# Antibody Fv variants against the exodeoxyribonuclease 7 small subunit

The target is the exodeoxyribonuclease 7 small subunit from Desulfitobacterium hafniense.

Target sequence: MNKELSFEEGIEHLERIVRELEQKEVPLEQALNLFRQGIELVQKCNNQLDYAEKQMQILLENPNGELEVRPADFPVEG

Starting Fv, numbered sequentially along each chain: VH: QVQLQESGPGLVKPSETLSLTCTVSGFSDSYASWHWVRQAPGKGLEWLGVIFPFGSPNYNTPFTSRLTISVDTSKNQFSLKLSSVTAADTAVYYCARERHGVISHWGQGTLVTVSS VL: EIVLTQSPDFQSVTPKEKVTITCRASQSISDYLHWYQQKPDQSPKLLIKHASKLLSGIPSRFSGSGSGTDFTLTINSLEAEDAATYYCQQDFTTTLTFGQGTKLEIK

Structure prediction before any mutation:
Amino acid sequence: MNKELSFEEGIEHLERIVRELEQKEVPLEQALNLFRQGIELVQKCNNQLDYAEKQMQILLENPNGELEVRPADFPVEG
Amino acid sequence: QVQLQESGPGLVKPSETLSLTCTVSGFSDSYASWHWVRQAPGKGLEWLGVIFPFGSPNYNTPFTSRLTISVDTSKNQFSLKLSSVTAADTAVYYCARERHGVISHWGQGTLVTVSS
Amino acid sequence: EIVLTQSPDFQSVTPKEKVTITCRASQSISDYLHWYQQKPDQSPKLLIKHASKLLSGIPSRFSGSGSGTDFTLTINSLEAEDAATYYCQQDFTTTLTFGQGTKLEIK
Repeated sequence: MNKELSFEEGIEHLERIVRELEQKEVPLEQALNLFRQGIELVQKCNNQLDYAEKQMQILLENPNGELEVRPADFPVEG
Repeated sequence: QVQLQESGPGLVKPSETLSLTCTVSGFSDSYASWHWVRQAPGKGLEWLGVIFPFGSPNYNTPFTSRLTISVDTSKNQFSLKLSSVTAADTAVYYCARERHGVISHWGQGTLVTVSS
Repeated sequence: EIVLTQSPDFQSVTPKEKVTITCRASQSISDYLHWYQQKPDQSPKLLIKHASKLLSGIPSRFSGSGSGTDFTLTINSLEAEDAATYYCQQDFTTTLTFGQGTKLEIK
């Protein structure tokens, strides 16, 4: 199982993929490979956002009690 | 701290496959990308390729038909195979760790000579 | 392919003088340009990232500037230990490239 990318690292890599795809002379096979990598990376980034949304909802749903919140497993920024 | 060390044969015969392994020790960083860079004697740095943590390698165009970069996460290693070598492939080979588009950590380099 | 062309290829320099090394990209790469120092028989060492951001532990006499296609590494008061080969590198795309290198020697 591959370890998860941080959200910021995923976005940085996605930006490089997009810039490569925007080059004027990208061979077709390279372009298809890059596009597949980009789609996979978008899916990973979306999963990280979905996880963050679920953690925020857990916090919001316990307004009156002591909240048993497990730490969010977000990668460290930077 | 992250440390990288190249290993493999220092002499390879023409037409054979050059095979190197980079062992990564210290902090195991699932977010880094892992590169191979070489430097022919007296010449500049030449980027060979990268393997990303999500699995797909990307190679410098002249090498796409001869180069394979792979990873063995169970051993904290990544490897280089360059097929059909000639004297032009004689160089010091570096493995390197990249984050944020820059290469912050380099191995010591290993000289590979292609000769009969 | 993004080609990086450095100038000069070689320079012999008197200590304490200002040294300027340039790197020109074949297309705009914004500020995705980084500078490395390589001393003889050593691995390269990152000096400056993103055109102008000096890494921690690097002497303040080093500075970088530029954006787009033209970039400059400056050493404001050369020290003997700065004799090395300097490389620029871009990561604007997933295909990295290095400049051909600039070798500095002390007169």

All structures and effects described here are computed predictions, not measurements.

Step 1. Heavy P53S + light Q27L + light F92L underperforms the starting design in silico. The changes replace a rigid proline in CDR-H2, a polar amide in CDR-L1 and an aromatic ring in CDR-L3. Neither design is placed reliably on the target, so contacts cannot explain the result. The starting design remains the baseline.

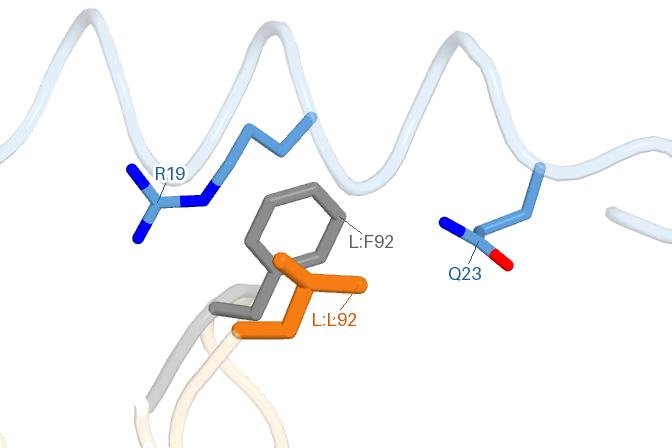
Light F92L is shown with target R19 and Q23, with the old side chain in gray, the new one in orange and target residues in blue. Dashes in these pictures mark polar contacts in a single prediction; the text goes by what most predictions agree on, which may be fewer bonds.

Step 2. Heavy Y31M + F52Q + P53Y comes out behind the baseline in the prediction. Flexible side chains replace rings in CDR-H1 and CDR-H2, and a bulky tyrosine replaces the proline. The binding mode is still uncertain, and no single change can be blamed. The set is dropped.

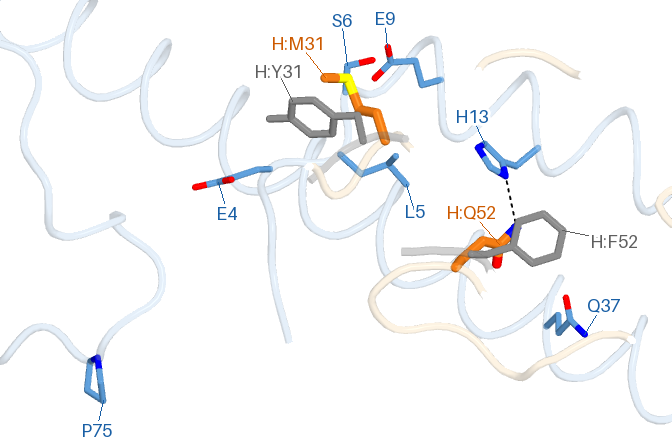
Heavy Y31M + F52Q is shown with target residues including L5, S6, E9 and H13.

Step 3. Heavy F54S is expected to reduce affinity. A small hydroxyl side chain takes the place of a large hydrophobic ring in CDR-H2. Lost nonpolar surface is a possible cause, but there is no dependable pose to check this against. Heavy F54 is retained.

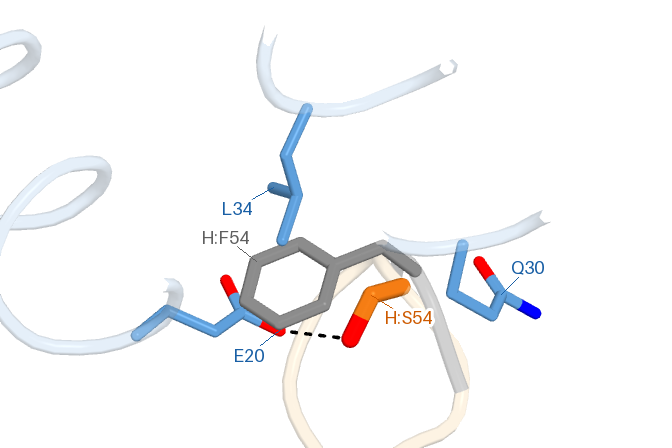
Heavy F54S is shown with target E20, Q30 and L34, with the old binder laid onto the new pose.

Step 4. Light T93I outperforms the baseline in silico. The complex now has a defined pose, in which this CDR-L3 isoleucine rests against target R19, E20 and Q23. Although charged or polar at their tips, these residues have hydrocarbon stems, which isoleucine plausibly covers better than threonine does. The variant becomes the baseline.

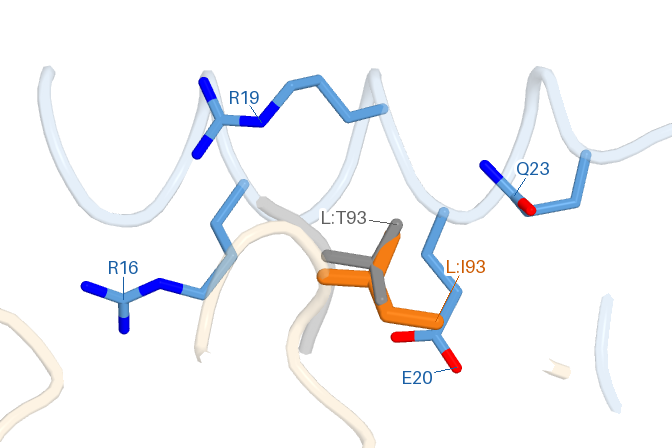
Light T93I is shown with target R16, R19, E20 and Q23.

Step 5. Heavy S56F + P57T + N58Y is expected to enhance affinity. In the baseline, this stretch of CDR-H2 relies on target Q37, which touches heavy S56 and hydrogen-bonds to the backbone of heavy P57, while heavy N58 only grazes the surface. After the changes, heavy F56 lies across target H13, Q37, E40, L41 and K44. Heavy Y58 sits against target H13 and Q37 and hydrogen-bonds to both, whereas heavy T57 makes no lasting contact. The pose also moves, bringing heavy F52 onto target R16. The new rings probably help by spanning neighboring helical segments, although the step does not separate the individual changes. All three are carried forward.

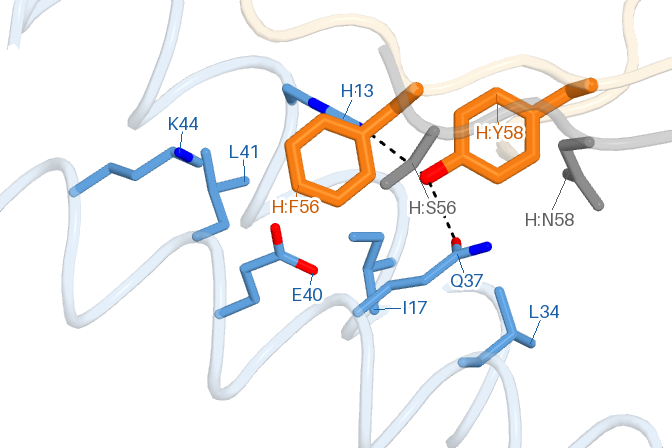
Heavy S56F + N58Y is shown with target residues including H13, Q37, E40, L41 and K44.

Step 6. Heavy F56H comes out level with the baseline in the prediction. Histidine keeps the contacts with target H13 and Q37, gives up those with target L41 and K44, and forms a hydrogen bond to target E40. The polar bond may offset the lost nonpolar contact. The baseline keeps heavy F56.

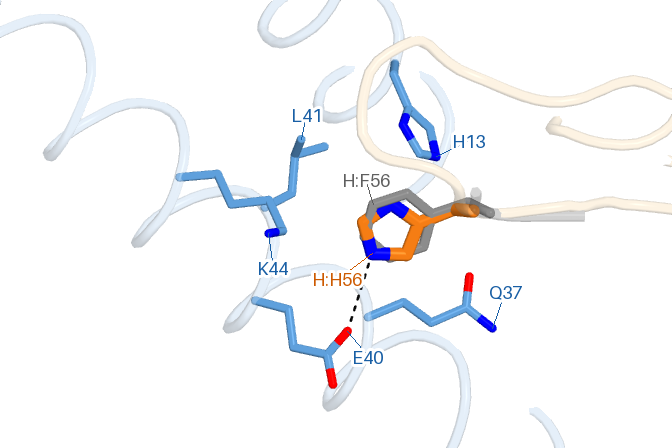
Heavy F56H is shown with target H13, Q37, E40, L41 and K44.

Step 7. With light D91S, the design comes out ahead in the prediction. The CDR-L3 aspartate forms a salt bridge with target R16, whereas serine only brushes target R16 and R19, so the local contacts do not explain the gain. As the pose adjusts, heavy H100 in CDR-H3 settles against target E12 and hydrogen-bonds to it, while backbone bonds from that loop to target E9 and E12 are lost. Target R16 has a salt bridge to heavy E98 in this variant, which may make the aspartate dispensable. Light S91 joins the baseline.

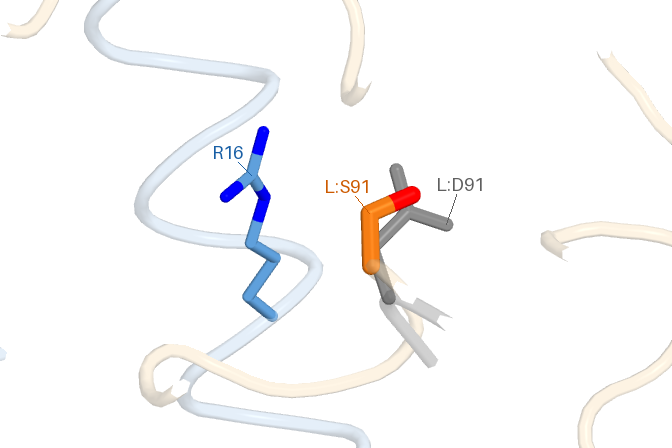
Light D91S is shown with target R16.

Step 8. Heavy F54N underperforms in silico. Phenylalanine lies against target L41 and K44, while asparagine instead hydrogen-bonds to target Q37 and E40. In the altered pose, heavy F52 and F56 both lose contact with target H13. Together with the serine of step 3, this suggests that a small polar residue cannot stand in for a ring that covers leucine and the stem of lysine. The change is not kept.

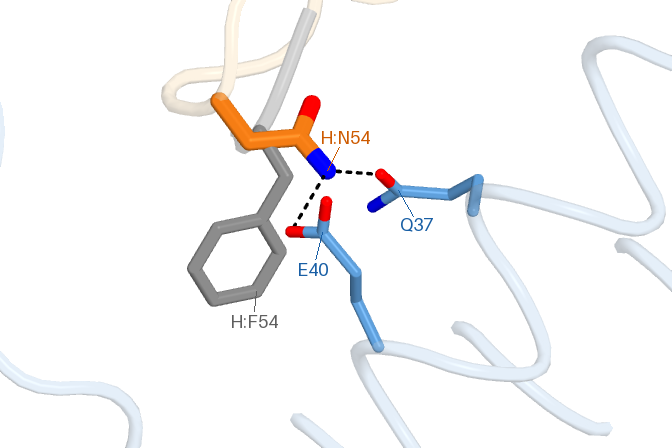
Heavy F54N is shown with target Q37 and E40, with the old binder superposed on the new pose.

Step 9. Light F92H leaves predicted affinity about the same. Both residues lean on target R19 and hydrogen-bond to it through their backbone, despite a shift in pose. A main-chain bond needs no particular side chain, which may account for the tolerance. Light F92 stays in the baseline.

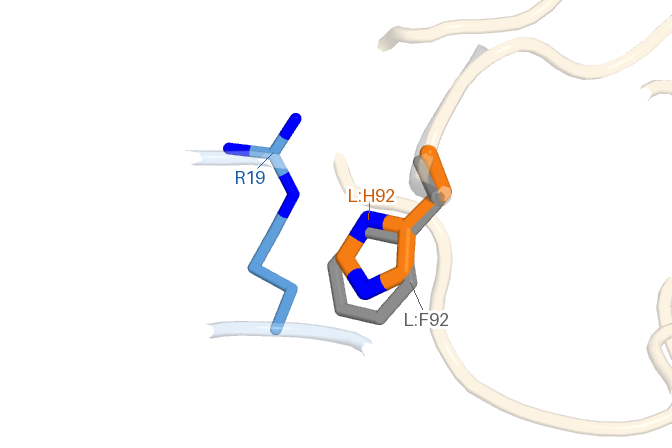
Light F92H is shown with target R19.

Step 10. Heavy F52H + F54W + G55Y performs on a par with the baseline in silico. Heavy W54 retains target L41 and K44, extends to target L5 and Q48, and hydrogen-bonds to target D73. Heavy Y55 rests on target P75, which the glycine hardly reaches. Heavy H52 keeps target H13 but loses target R16, and the pose moves. The wider reach brings no net benefit, perhaps because gains and losses cancel or because the target's C-terminal loop offers little stable support. The baseline is unchanged.

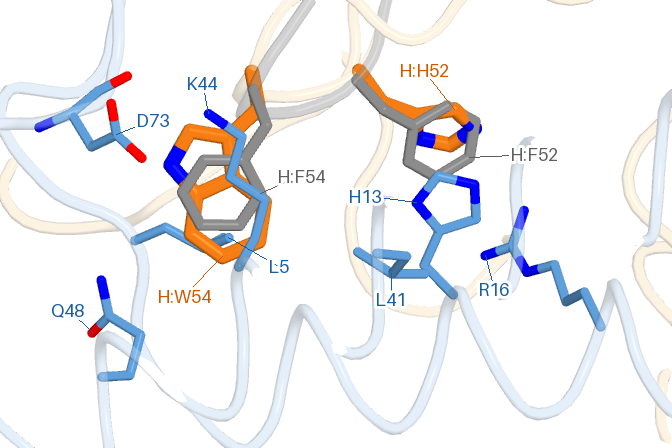
Heavy F52H + F54W is shown with target L5, H13, R16, L41, K44, Q48 and D73.

Step 11. Heavy F52L is expected to reduce affinity sharply. Leucine still meets target H13 but no longer target R16. The pose shifts as well, separating heavy Y31 from target L5, heavy F54 from target L41 and heavy F56 from target H13. Losing target R16 is unlikely to be the whole cause, since that contact also disappears in steps 6, 9 and 10 at no net cost. A flat ring here may support the surrounding interface in a way that branched leucine cannot. That would fit the histidine of step 10, although it was not tested alone. Heavy F52 is retained.

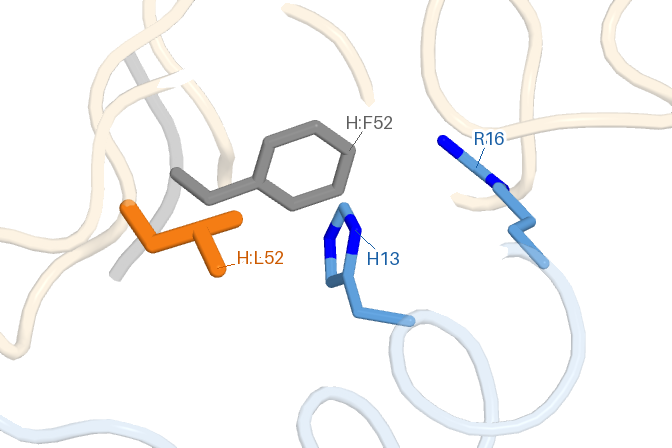
Heavy F52L is shown with target H13 and R16.

Step 12. For heavy S30K + heavy G55M + light F92T, the prediction is roughly a tie with the baseline. Heavy K30 touches target F74 as the serine does, and heavy M55 reaches target E77 in a shifted pose. Light T92 loses the ring's contact with target R19 but preserves the backbone hydrogen bond. As in step 10, added contact with the target's C-terminal loop comes without an overall gain. None of the changes is adopted.

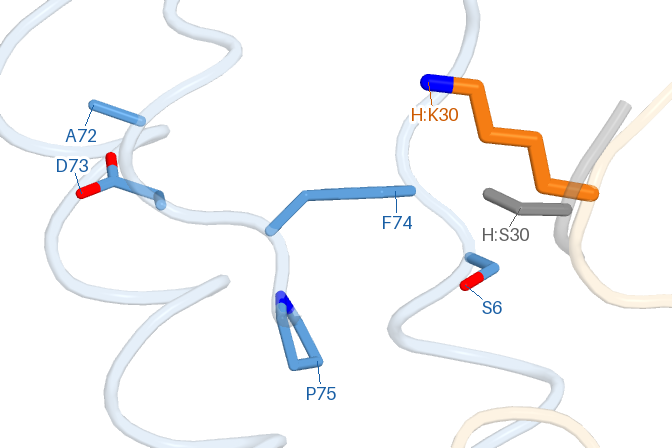
Heavy S30K is shown with target S6, A72, D73, F74 and P75.

Step 13. Heavy F56L + heavy Y58N + light Y32H comes out behind in the prediction. Heavy L56 holds only target Q37, letting go of target H13, E40 and L41. Heavy N58 lacks the tyrosine's hydrogen bonds to target H13 and Q37. In CDR-L1, light H32 scarcely reaches target R19, on which light Y32 rests. Every changed site loses contact and the pose moves, so the cost cannot be assigned to any one of them. The set is discarded.

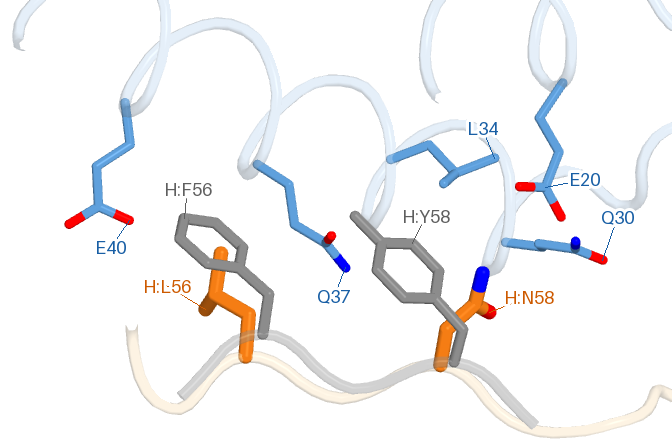
Heavy F56L + Y58N is shown with target E20, Q30, L34, Q37 and E40, with the old binder overlaid on the new pose.

Step 14. Heavy Y31M roughly matches the baseline in silico. The CDR-H1 tyrosine covers target L5, S6 and E9, while methionine meets target N2 and S6. The accompanying shift gives heavy H100 and G101 backbone hydrogen bonds to target E12, but also brings the like-charged heavy E98 close to that glutamate. These effects may balance, and heavy Y31 is kept.

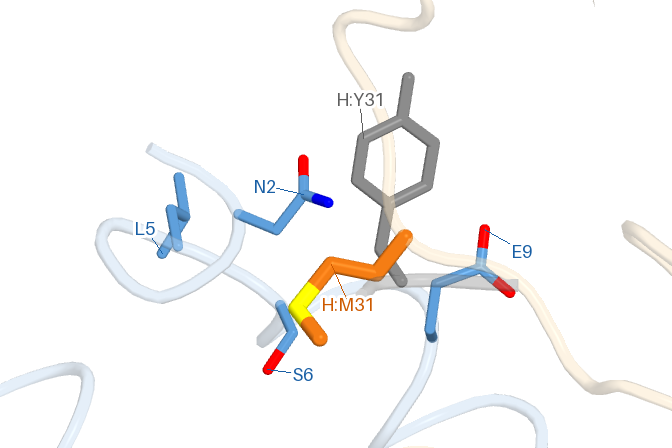
Heavy Y31M is shown with target N2, L5, S6 and E9.

The best design overall is the baseline set in step 7, which carries heavy S56F + P57T + N58Y and light D91S + T93I. It far outperforms the starting design in silico, and its interface is predicted with moderate confidence.

Final sequence: VH: QVQLQESGPGLVKPSETLSLTCTVSGFSDSYASWHWVRQAPGKGLEWLGVIFPFGFTYYNTPFTSRLTISVDTSKNQFSLKLSSVTAADTAVYYCARERHGVISHWGQGTLVTVSS VL: EIVLTQSPDFQSVTPKEKVTITCRASQSISDYLHWYQQKPDQSPKLLIKHASKLLSGIPSRFSGSGSGTDFTLTINSLEAEDAATYYCQQSFITTLTFGQGTKLEIK

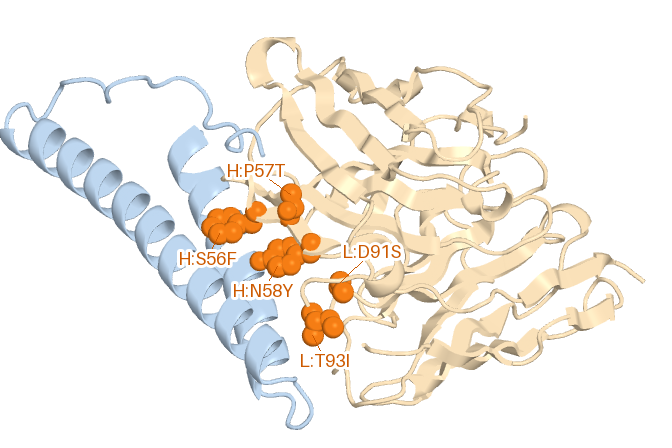
The final complex is shown with the target in pale blue, the binder in pale orange and the side chains that differ from the start as orange spheres.

Against this target, the predictions favor an aromatic CDR-H2 over the helical surface formed by target H13, Q37, E40, L41 and K44. This means phenylalanine at heavy 52, a large ring at heavy 54, phenylalanine or histidine at heavy 56 and, on evidence from combined changes only, a hydrogen-bonding tyrosine at heavy 58. CDR-H3, which is not varied, supplies polar partners: heavy E98 pairs with target R16, heavy R99 with target E9 and heavy H100 with target E12.

In the light chain, the predictions favor isoleucine at light 93 against target E20, and serine over aspartate at light 91. Light Q27, Y32 and T94 complete the modelled contacts between target R16 and Q23. Light 92, which bonds through its backbone, accepts some variation, as does heavy 31. The predictions argue against leucine at heavy 52 above all, then against small polar residues at heavy 54 and against removing the rings at heavy 56 and 58 while shrinking light 32. They show no net reward for extra bulk directed at the target's C-terminal loop.